# Reading a minibinder's interface with an NlpC/P60 family protein

The target was an NlpC/P60 family protein from Phascolarctobacterium, possibly a single domain of it: MEKQDLKKFVGLPYKFLGVDYNGVDCIGLCQLFYHEHGINLEWRDGRPIAKDWYVHEPYRLARFMHKYFTRVKNVDDMQYGDIVLYEINGEGHTGVYVGEHKVLTILQQFQRSMIVRLRQNNLFFKSGYRKKVTA

The starting design was a 93-residue minibinder: MKKYKKPSKISKKEFKKIEKKAEKYAKKAIENDYENAEAVYEALIYLIKMAINPEKYKITKKQLKNLFELMLELLGDDFEELIKELLEAVDKM

The two are predicted to dock like this:
Amino acid sequence: MEKQDLKKFVGLPYKFLGVDYNGVDCIGLCQLFYHEHGINLEWRDGRPIAKDWYVHEPYRLARFMHKYFTRVKNVDDMQYGDIVLYEINGEGHTGVYVGEHKVLTILQQFQRSMIVRLRQNNLFFKSGYRKKVTA
Amino acid sequence: MKKYKKPSKISKKEFKKIEKKAEKYAKKAIENDYENAEAVYEALIYLIKMAINPEKYKITKKQLKNLFELMLELLGDDFEELIKELLEAVDKM
């Protein structure tokens, strides 16, 4: 995946199920990023996504990650464009690794997409995921 | 012992002062090529609006303080001193 200027991905508003420059959620931001890099990510399996999907369908994201991505266990092995699963206060979040221990992500609490740094004391890397080339 | 307390808030006059200060920090951050400059500015304005009217946003003083602390930890660079001032203001609510 070739690096791009990231300015267009920063400052996007939060929107549940949003996947474009008018609004994104954490998964939608990843989809928009991949789309701009020529890769179409299909998170959805044709079933509706409820606002509380993380309570009633907690494995839904993991199933899609397993199907289309290979796990990257070590943060030092992360590459530009890998999906990051990280934790804040025990809650899981997703974003896109953009190099130098930085993650493009969106938190509903801040309402804007941002590039944040992975740190050991408050923002913990849990896993990386690399898009499978042959799919 | 657990007590329900009506949330305190920041006055509209204080909001105007903080908003003008946030604009100054944003302009300097843009001049420094800080990648999050505009995004952090917009996020700060959103959090300040909650501090003005915490009942509308159903947010407690503690929750609001935790959000500013998180922002300081993730994004503190060019906005560090402003976020610290906002934390002090929230403490006085």
């Amino acid at each position: 995946m070739e690096k791009q200027d990231l300015k267009k991905f920063v400052g996007l508003p939060y929107k549940f199920l949003g996947v474009d420059y008018n609004g994104v959620d954490c998964i939608g931001l990843c989809q928009l990023f991949y789309h701009e890099h020529g890769i179409n990510l299909e998170w959805r399996d044709g079933r509706p996504i409820a606002k509380d999907w993380y309570v009633h369908e907690p494995y839904r994201l993991a199933r899609f990650m397993h199907k289309y991505f290979t796990r990257v266990k070590n943060v030092d092995d992360m590459q530009y464009g890998d999906i990051v699963l990280y934790e804040i206060n025990g809650e899981g979040h997703t974003g896109v690794y953009v190099g130098e221990h930085k993650v493009l992500t969106i938190l509903q609490q801040f309402q804007r997409s941002m590039i944040v740094r992975l740190r050991q004391n408050n923002l913990f890397f849990k896993s990386g995921y690399r898009k499978k080339v042959t799919a | 012992m657990k007590k329900y307390k009506k949330p305190s808030k920041i006055s509209k006059k204080e909001f105007k002062k903080i908003e003008k200060k946030a604009e100054k920090y944003a302009k300097k951050a843009i001049e420094n090529d800080y990648e999050n400059a505009e995004a952090v500015y917009e996020a700060l304005i959103y959090l300040i609006k909650m501090a003005i009217n915490p009942e509308k946003y159903k947010i407690t003083k503690k929750q609001l303080k935790n959000l500013f602390e998180l922002m300081l930890e993730l994004l503190g660079d060019d906005f560090e001193e402003l976020i610290k001032e906002l934390l002090e203001a929230v403490d006085k609510m």

At the site, the target offered I88, K102, M114 and I115 on strands, Q109 and F110 on a helix, and Q111 and R112 in a loop. The binder faced them with helices 2 and 3 and nearby loops. Every structure and outcome here came from computation, with nothing measured at the bench. Each step edited the binder and was compared with the running best.

## The loops and the end of helix 3

Step 1 combined N36Y and L74H. N36 had touched target M114 and hydrogen-bonded to the I115 backbone, while L74 lay against target L123. The predicted effect was strongly negative. No reliable pose emerged, perhaps because tyrosine could not reproduce asparagine's bond or histidine was too polar.

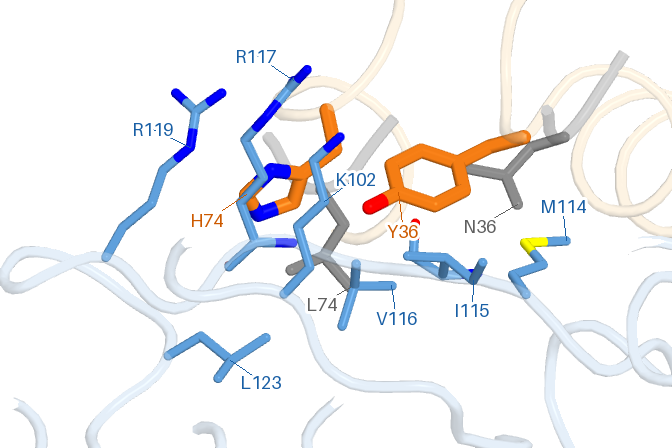
N36Y and L74H are overlaid on the earlier pose near M114, I115 and L123, with old side chains gray, new ones orange and target residues blue. Dashes in these pictures mark polar contacts in a single prediction; a bond that most other predictions lack is treated as absent in the text.

Step 2 made E35M, E73L and L75M. E35 had formed a salt bridge with target K102, E73 had bonded to N122, and L75 had touched M114. This was predicted to be very harmful, leaving the binder's placement uncertain. Losing two polar partnerships may have contributed.

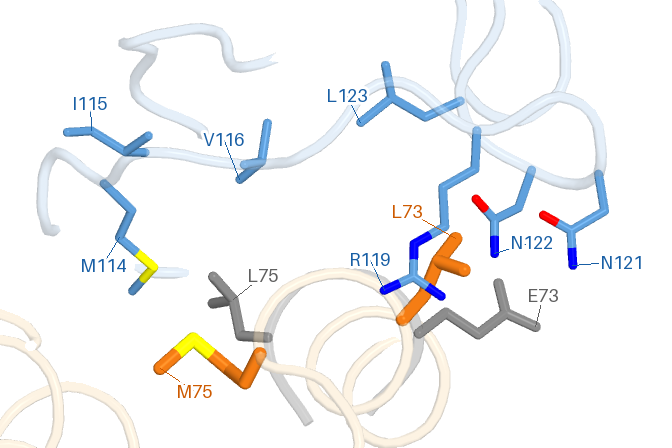
E73L and L75M are overlaid on the earlier pose near target M114 and N122.

## Beside target Q109 and F110

Step 3 brought K27Q, L67N and L86I. Of these positions, only L67 had a steady target partner, Q109. The predicted effect was positive, and all three edits were kept. N67 still met Q109, although binder E73 lost its bond to N122. An amide may suit a glutamine neighbor, but the edits were not separated.

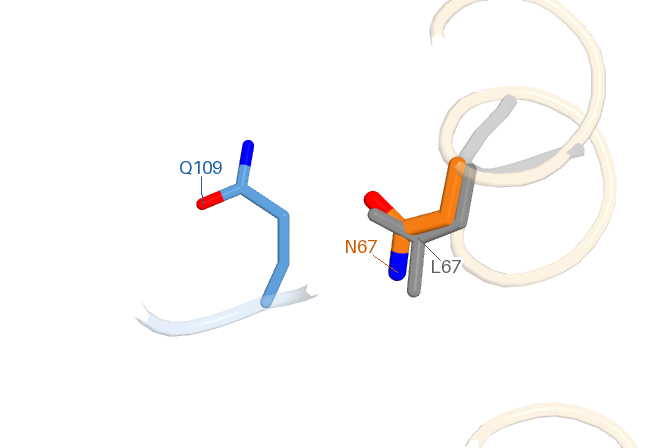
L67N is shown beside target Q109.

Step 4 paired L47M, where leucine had rested on target F110, with E69K, away from the contacts. The pair was predicted to be helpful and joined the running best. M47 still touched F110, and K69 found no lasting partner. Flexible methionine may fit the ring better, though the contacts did not explain the gain.

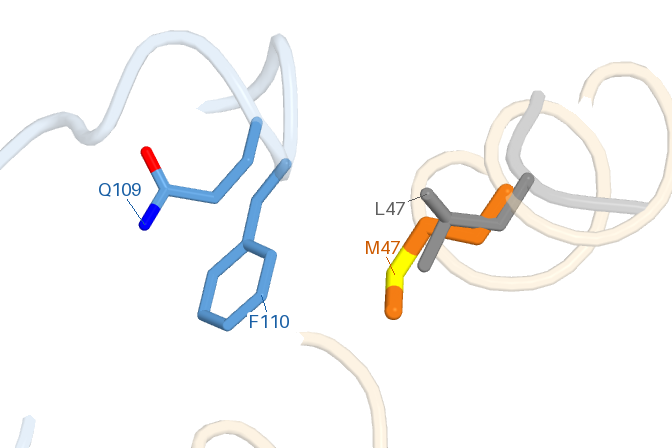
L47M is shown with target Q109 and F110.

## Across helices 2 and 3

Step 5 tried V40F, E73I and L74Q. V40 had touched target M114, E73's backbone now bonded to R119, and L74 lay on V116 and F124. The predicted effect was sharply negative. I73 kept its backbone bond and Q74 gained one to the target's R117 backbone, but F40 only grazed M114. The new bond apparently could not repay the poorer nonpolar packing.

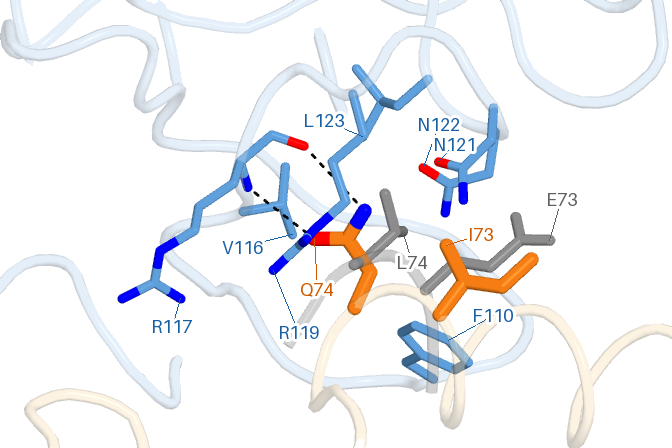
E73I and L74Q are shown near target V116, R117 and R119.

Step 6 combined Y46S, removing a ring from target Q111, with E73W and L74M, at the R119 and V116 contacts. These were predicted to be very harmful. W73 reached target N121 and N122, and M74 spread over a nonpolar patch, but S46 lost Q111 and binder M47 left F110. Those losses may have outweighed the additions.

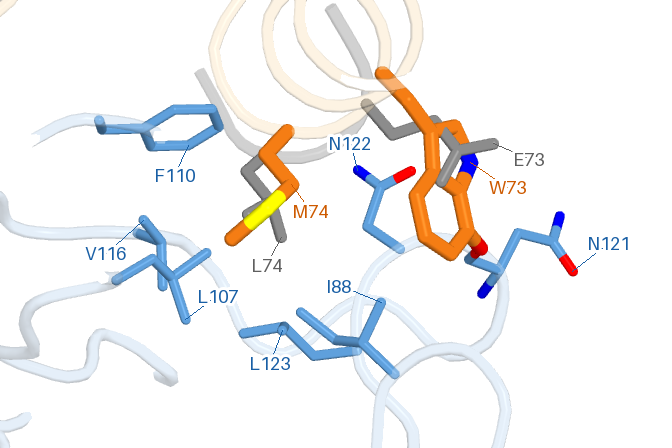
E73W and L74M are shown near target F110, V116 and N122.

Step 7 made N67F, L70R and L72F. N67 had met target Q109, L70 had nestled against I88, F110 and F124, and L72 had brushed R119. The predicted effect was heavily negative, with no dependable pose. Putting a charge among three nonpolar side chains was a plausible cause.

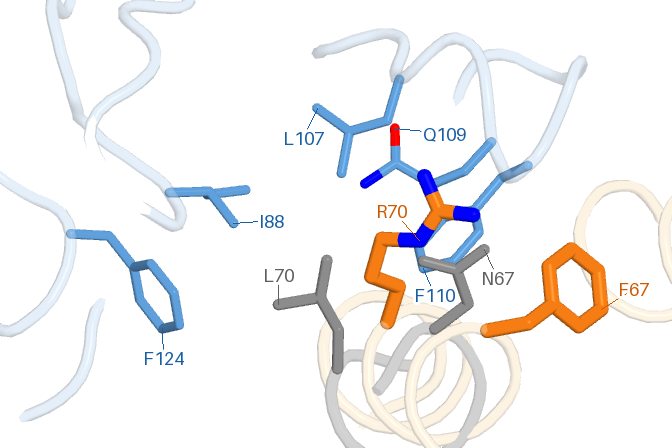
N67F and L70R are overlaid on the earlier pose near target I88, Q109 and F110.

Step 8 tried L72F again, now with E42K, where glutamate had formed a salt bridge with target R112. The pair was predicted to be very harmful. K42 stayed beside R112 without the bridge, F72 had no steady partner, and binder A39 lost M114. Turning attraction into repulsion probably mattered.

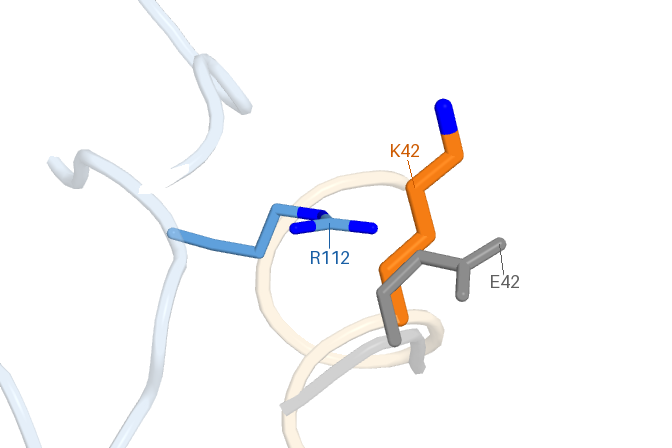
E42K is shown beside target R112.

Step 9 introduced A43Y and L70A, both at residues touching target F110. A large negative effect was predicted, and the pose became unreliable. Tyrosine may have crowded a tight space while alanine left a hollow nearby.

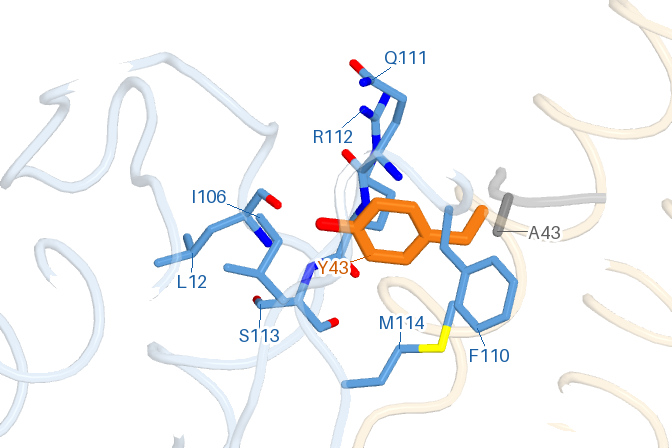
A43Y is overlaid on the earlier pose near target F110 and M114.

## Along the target's strands

Step 10 paired A39E and L74K, replacing residues that rested on target M114 and V116, respectively. This was predicted to be severely harmful. No trustworthy pose remained, possibly because burying charges against nonpolar surfaces costs them their water.

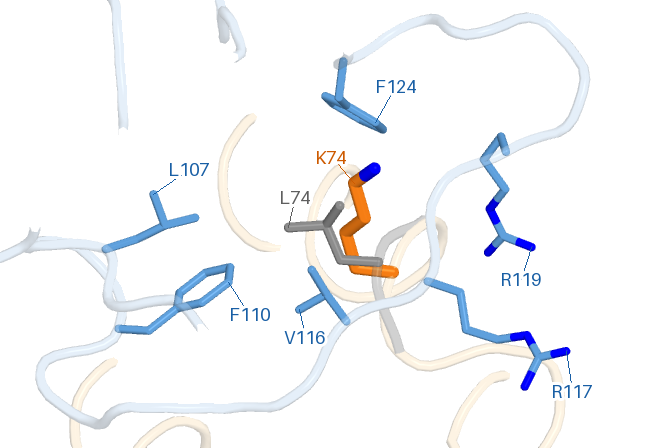
L74K is overlaid on the earlier pose near target L107, V116 and F124.

Step 11 made E35A and M47K, at the contacts with target K102 and F110. The predicted effect was strongly negative. A35 only skimmed target V10 and I115, and K47 traded F110 for a bond to the Q109 backbone. One hydrogen bond seemed a poor exchange for a salt bridge and nonpolar packing.

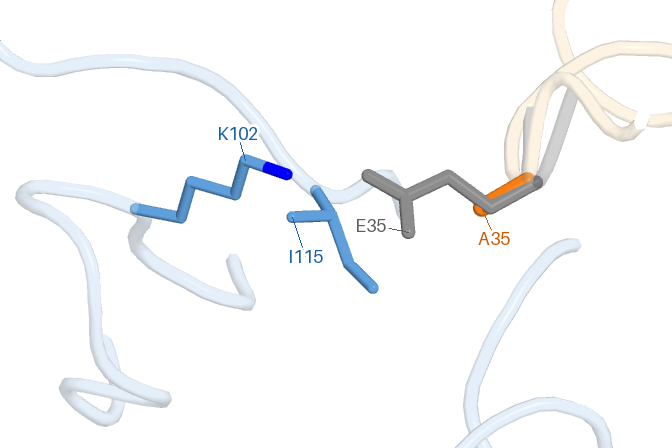
E35A is shown with target K102 and I115.

Step 12 combined M47L, restoring leucine beside target F110, with L74F, where leucine had touched V116 and F124. The pair was predicted to be very harmful. Yet L47 kept F110, and F74 reached target I88, L107, F110, V116 and L123. The contacts did not explain the decline, and touching more residues evidently did not ensure a better fit.

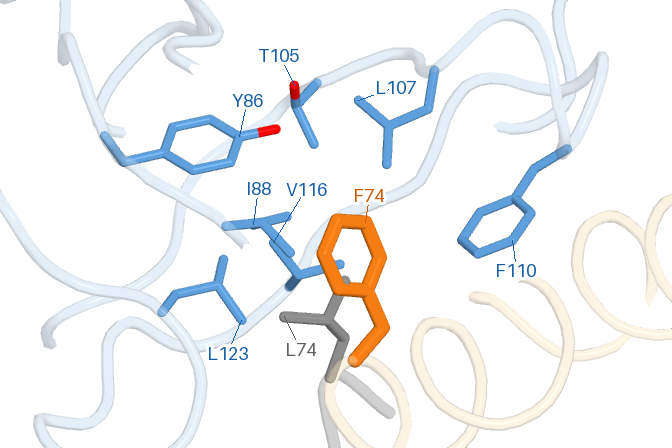
L74F is shown among target I88, L107, F110 and V116.

Step 13 tried A39D, against target M114, and E73K, whose original backbone had bonded to R119. The predicted effect was deeply negative, with no convincing placement. As in step 10, an acid at 39 may have been hard to bury, and lysine near arginine could have added repulsion.

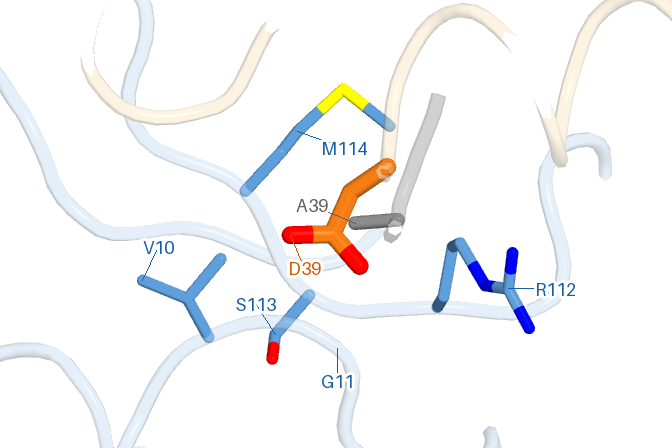
A39D is shown near target R112 and M114.

## Around target F110 and R112

Step 14 made E42D, at the salt bridge to target R112, and A43S, against F110. These edits were predicted to be helpful and were carried forward. D42 preserved the bridge, while S43 kept the packing and added a hydrogen bond to the F110 backbone. Serine probably supplied a polar partner with little extra bulk.

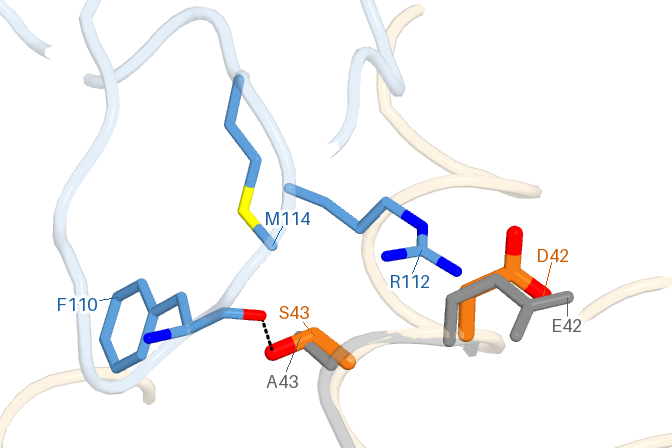
E42D and A43S are shown with target F110 and R112.

Step 15 paired L70I, against target I88 and F110, with L75D, where leucine had covered M114 and V116. The predicted effect was negative. I70 held both partners but D75 held neither, suggesting that the loss came from uncovering the nonpolar strand.

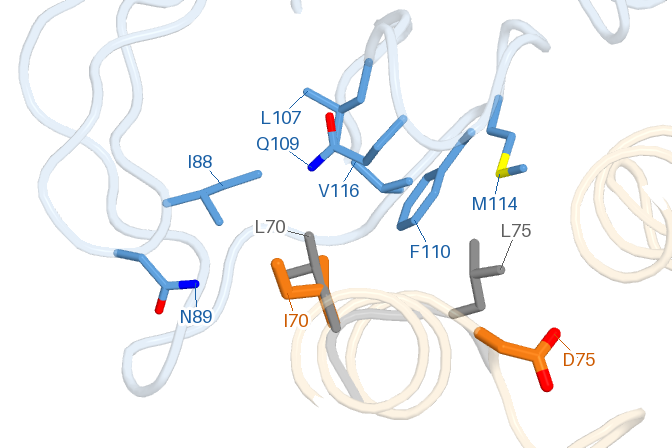
L70I and L75D are shown near target I88, F110, M114 and V116.

Step 16 reversed two edits with S43A and N67L, at the target's F110 backbone and Q109. Going back was predicted to be harmful. L67 touched both Q109 and F110, but A43 lacked the hydrogen bond. That supported the small polar pair without showing which member mattered more.

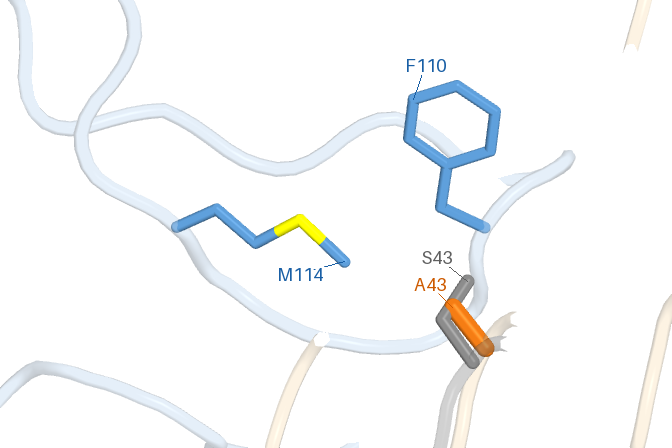
S43A is shown with target F110 and M114.

Step 17 combined M47F, beside target F110, with L72A, which by then had no steady partner. The predicted effect was strongly negative. F47 touched target Q109 and F110, while binder S43 lost its packing on F110. The rigid ring may have disturbed its neighbors, though L72A could also have weakened the binder's fold.

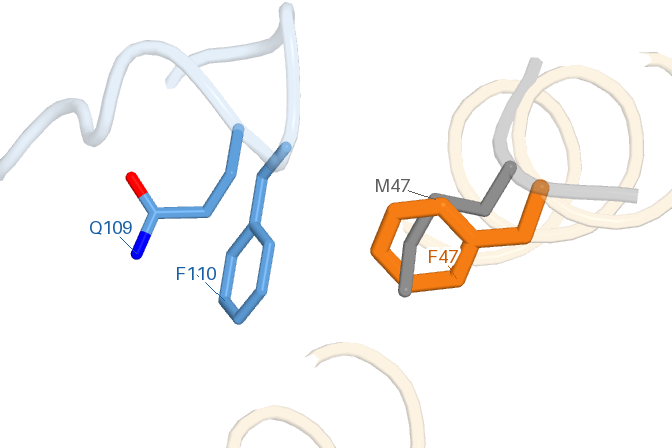
M47F is shown with target Q109 and F110.

Step 18 made S43V, L70R and M71V, all at residues touching target F110. They were predicted to be very harmful. The binder adopted a different pose, with V43 on target P58 and A62, R70 and V71 on Y59, and R70 near the like-charged target R47. Remodelling so much around F110 probably removed the original anchor.

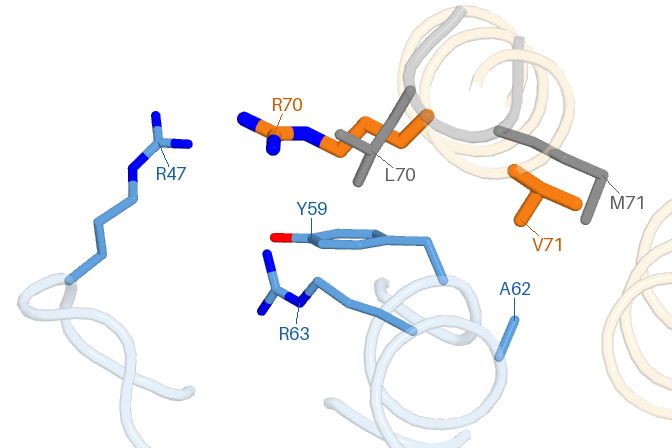
L70R and M71V are shown near target R47 and Y59, with the earlier binder superimposed.

## The whole interface

The best design came from step 14 and carried K27Q, E42D, A43S, L47M, L67N, E69K and L86I. Its modelled interface was confident and was predicted to be far better than the start.

Its sequence was: MKKYKKPSKISKKEFKKIEKKAEKYAQKAIENDYENAEAVYDSLIYMIKMAINPEKYKITKKQLKNNFKLMLELLGDDFEELIKEILEAVDKM

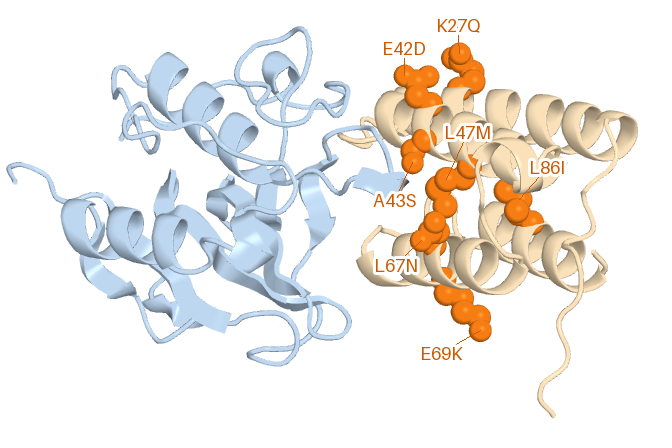
The final complex is shown with the target pale blue, the binder pale orange and the changed side chains as orange spheres.

The predictions favored a snug, mostly nonpolar surround for target F110, built from binder M47, L70 and M71, with a small serine at 43 bonding to the target backbone. They favored compact A39 and V40, together with L75, over target M114, and keeping leucine at 74. Around these sat acids at 35 and 42 for target K102 and R112, N36 for the I115 backbone, Y46 against Q111 and N67 beside Q109.

The predictions disfavored charges at binder 39, 47, 70, 74 and 75, larger rings at 40, 43, 47 and 74, and the loss of either salt bridge. Because edits always came in groups, these preferences remained inferences, but they pointed toward close fit and matched charge over added bulk.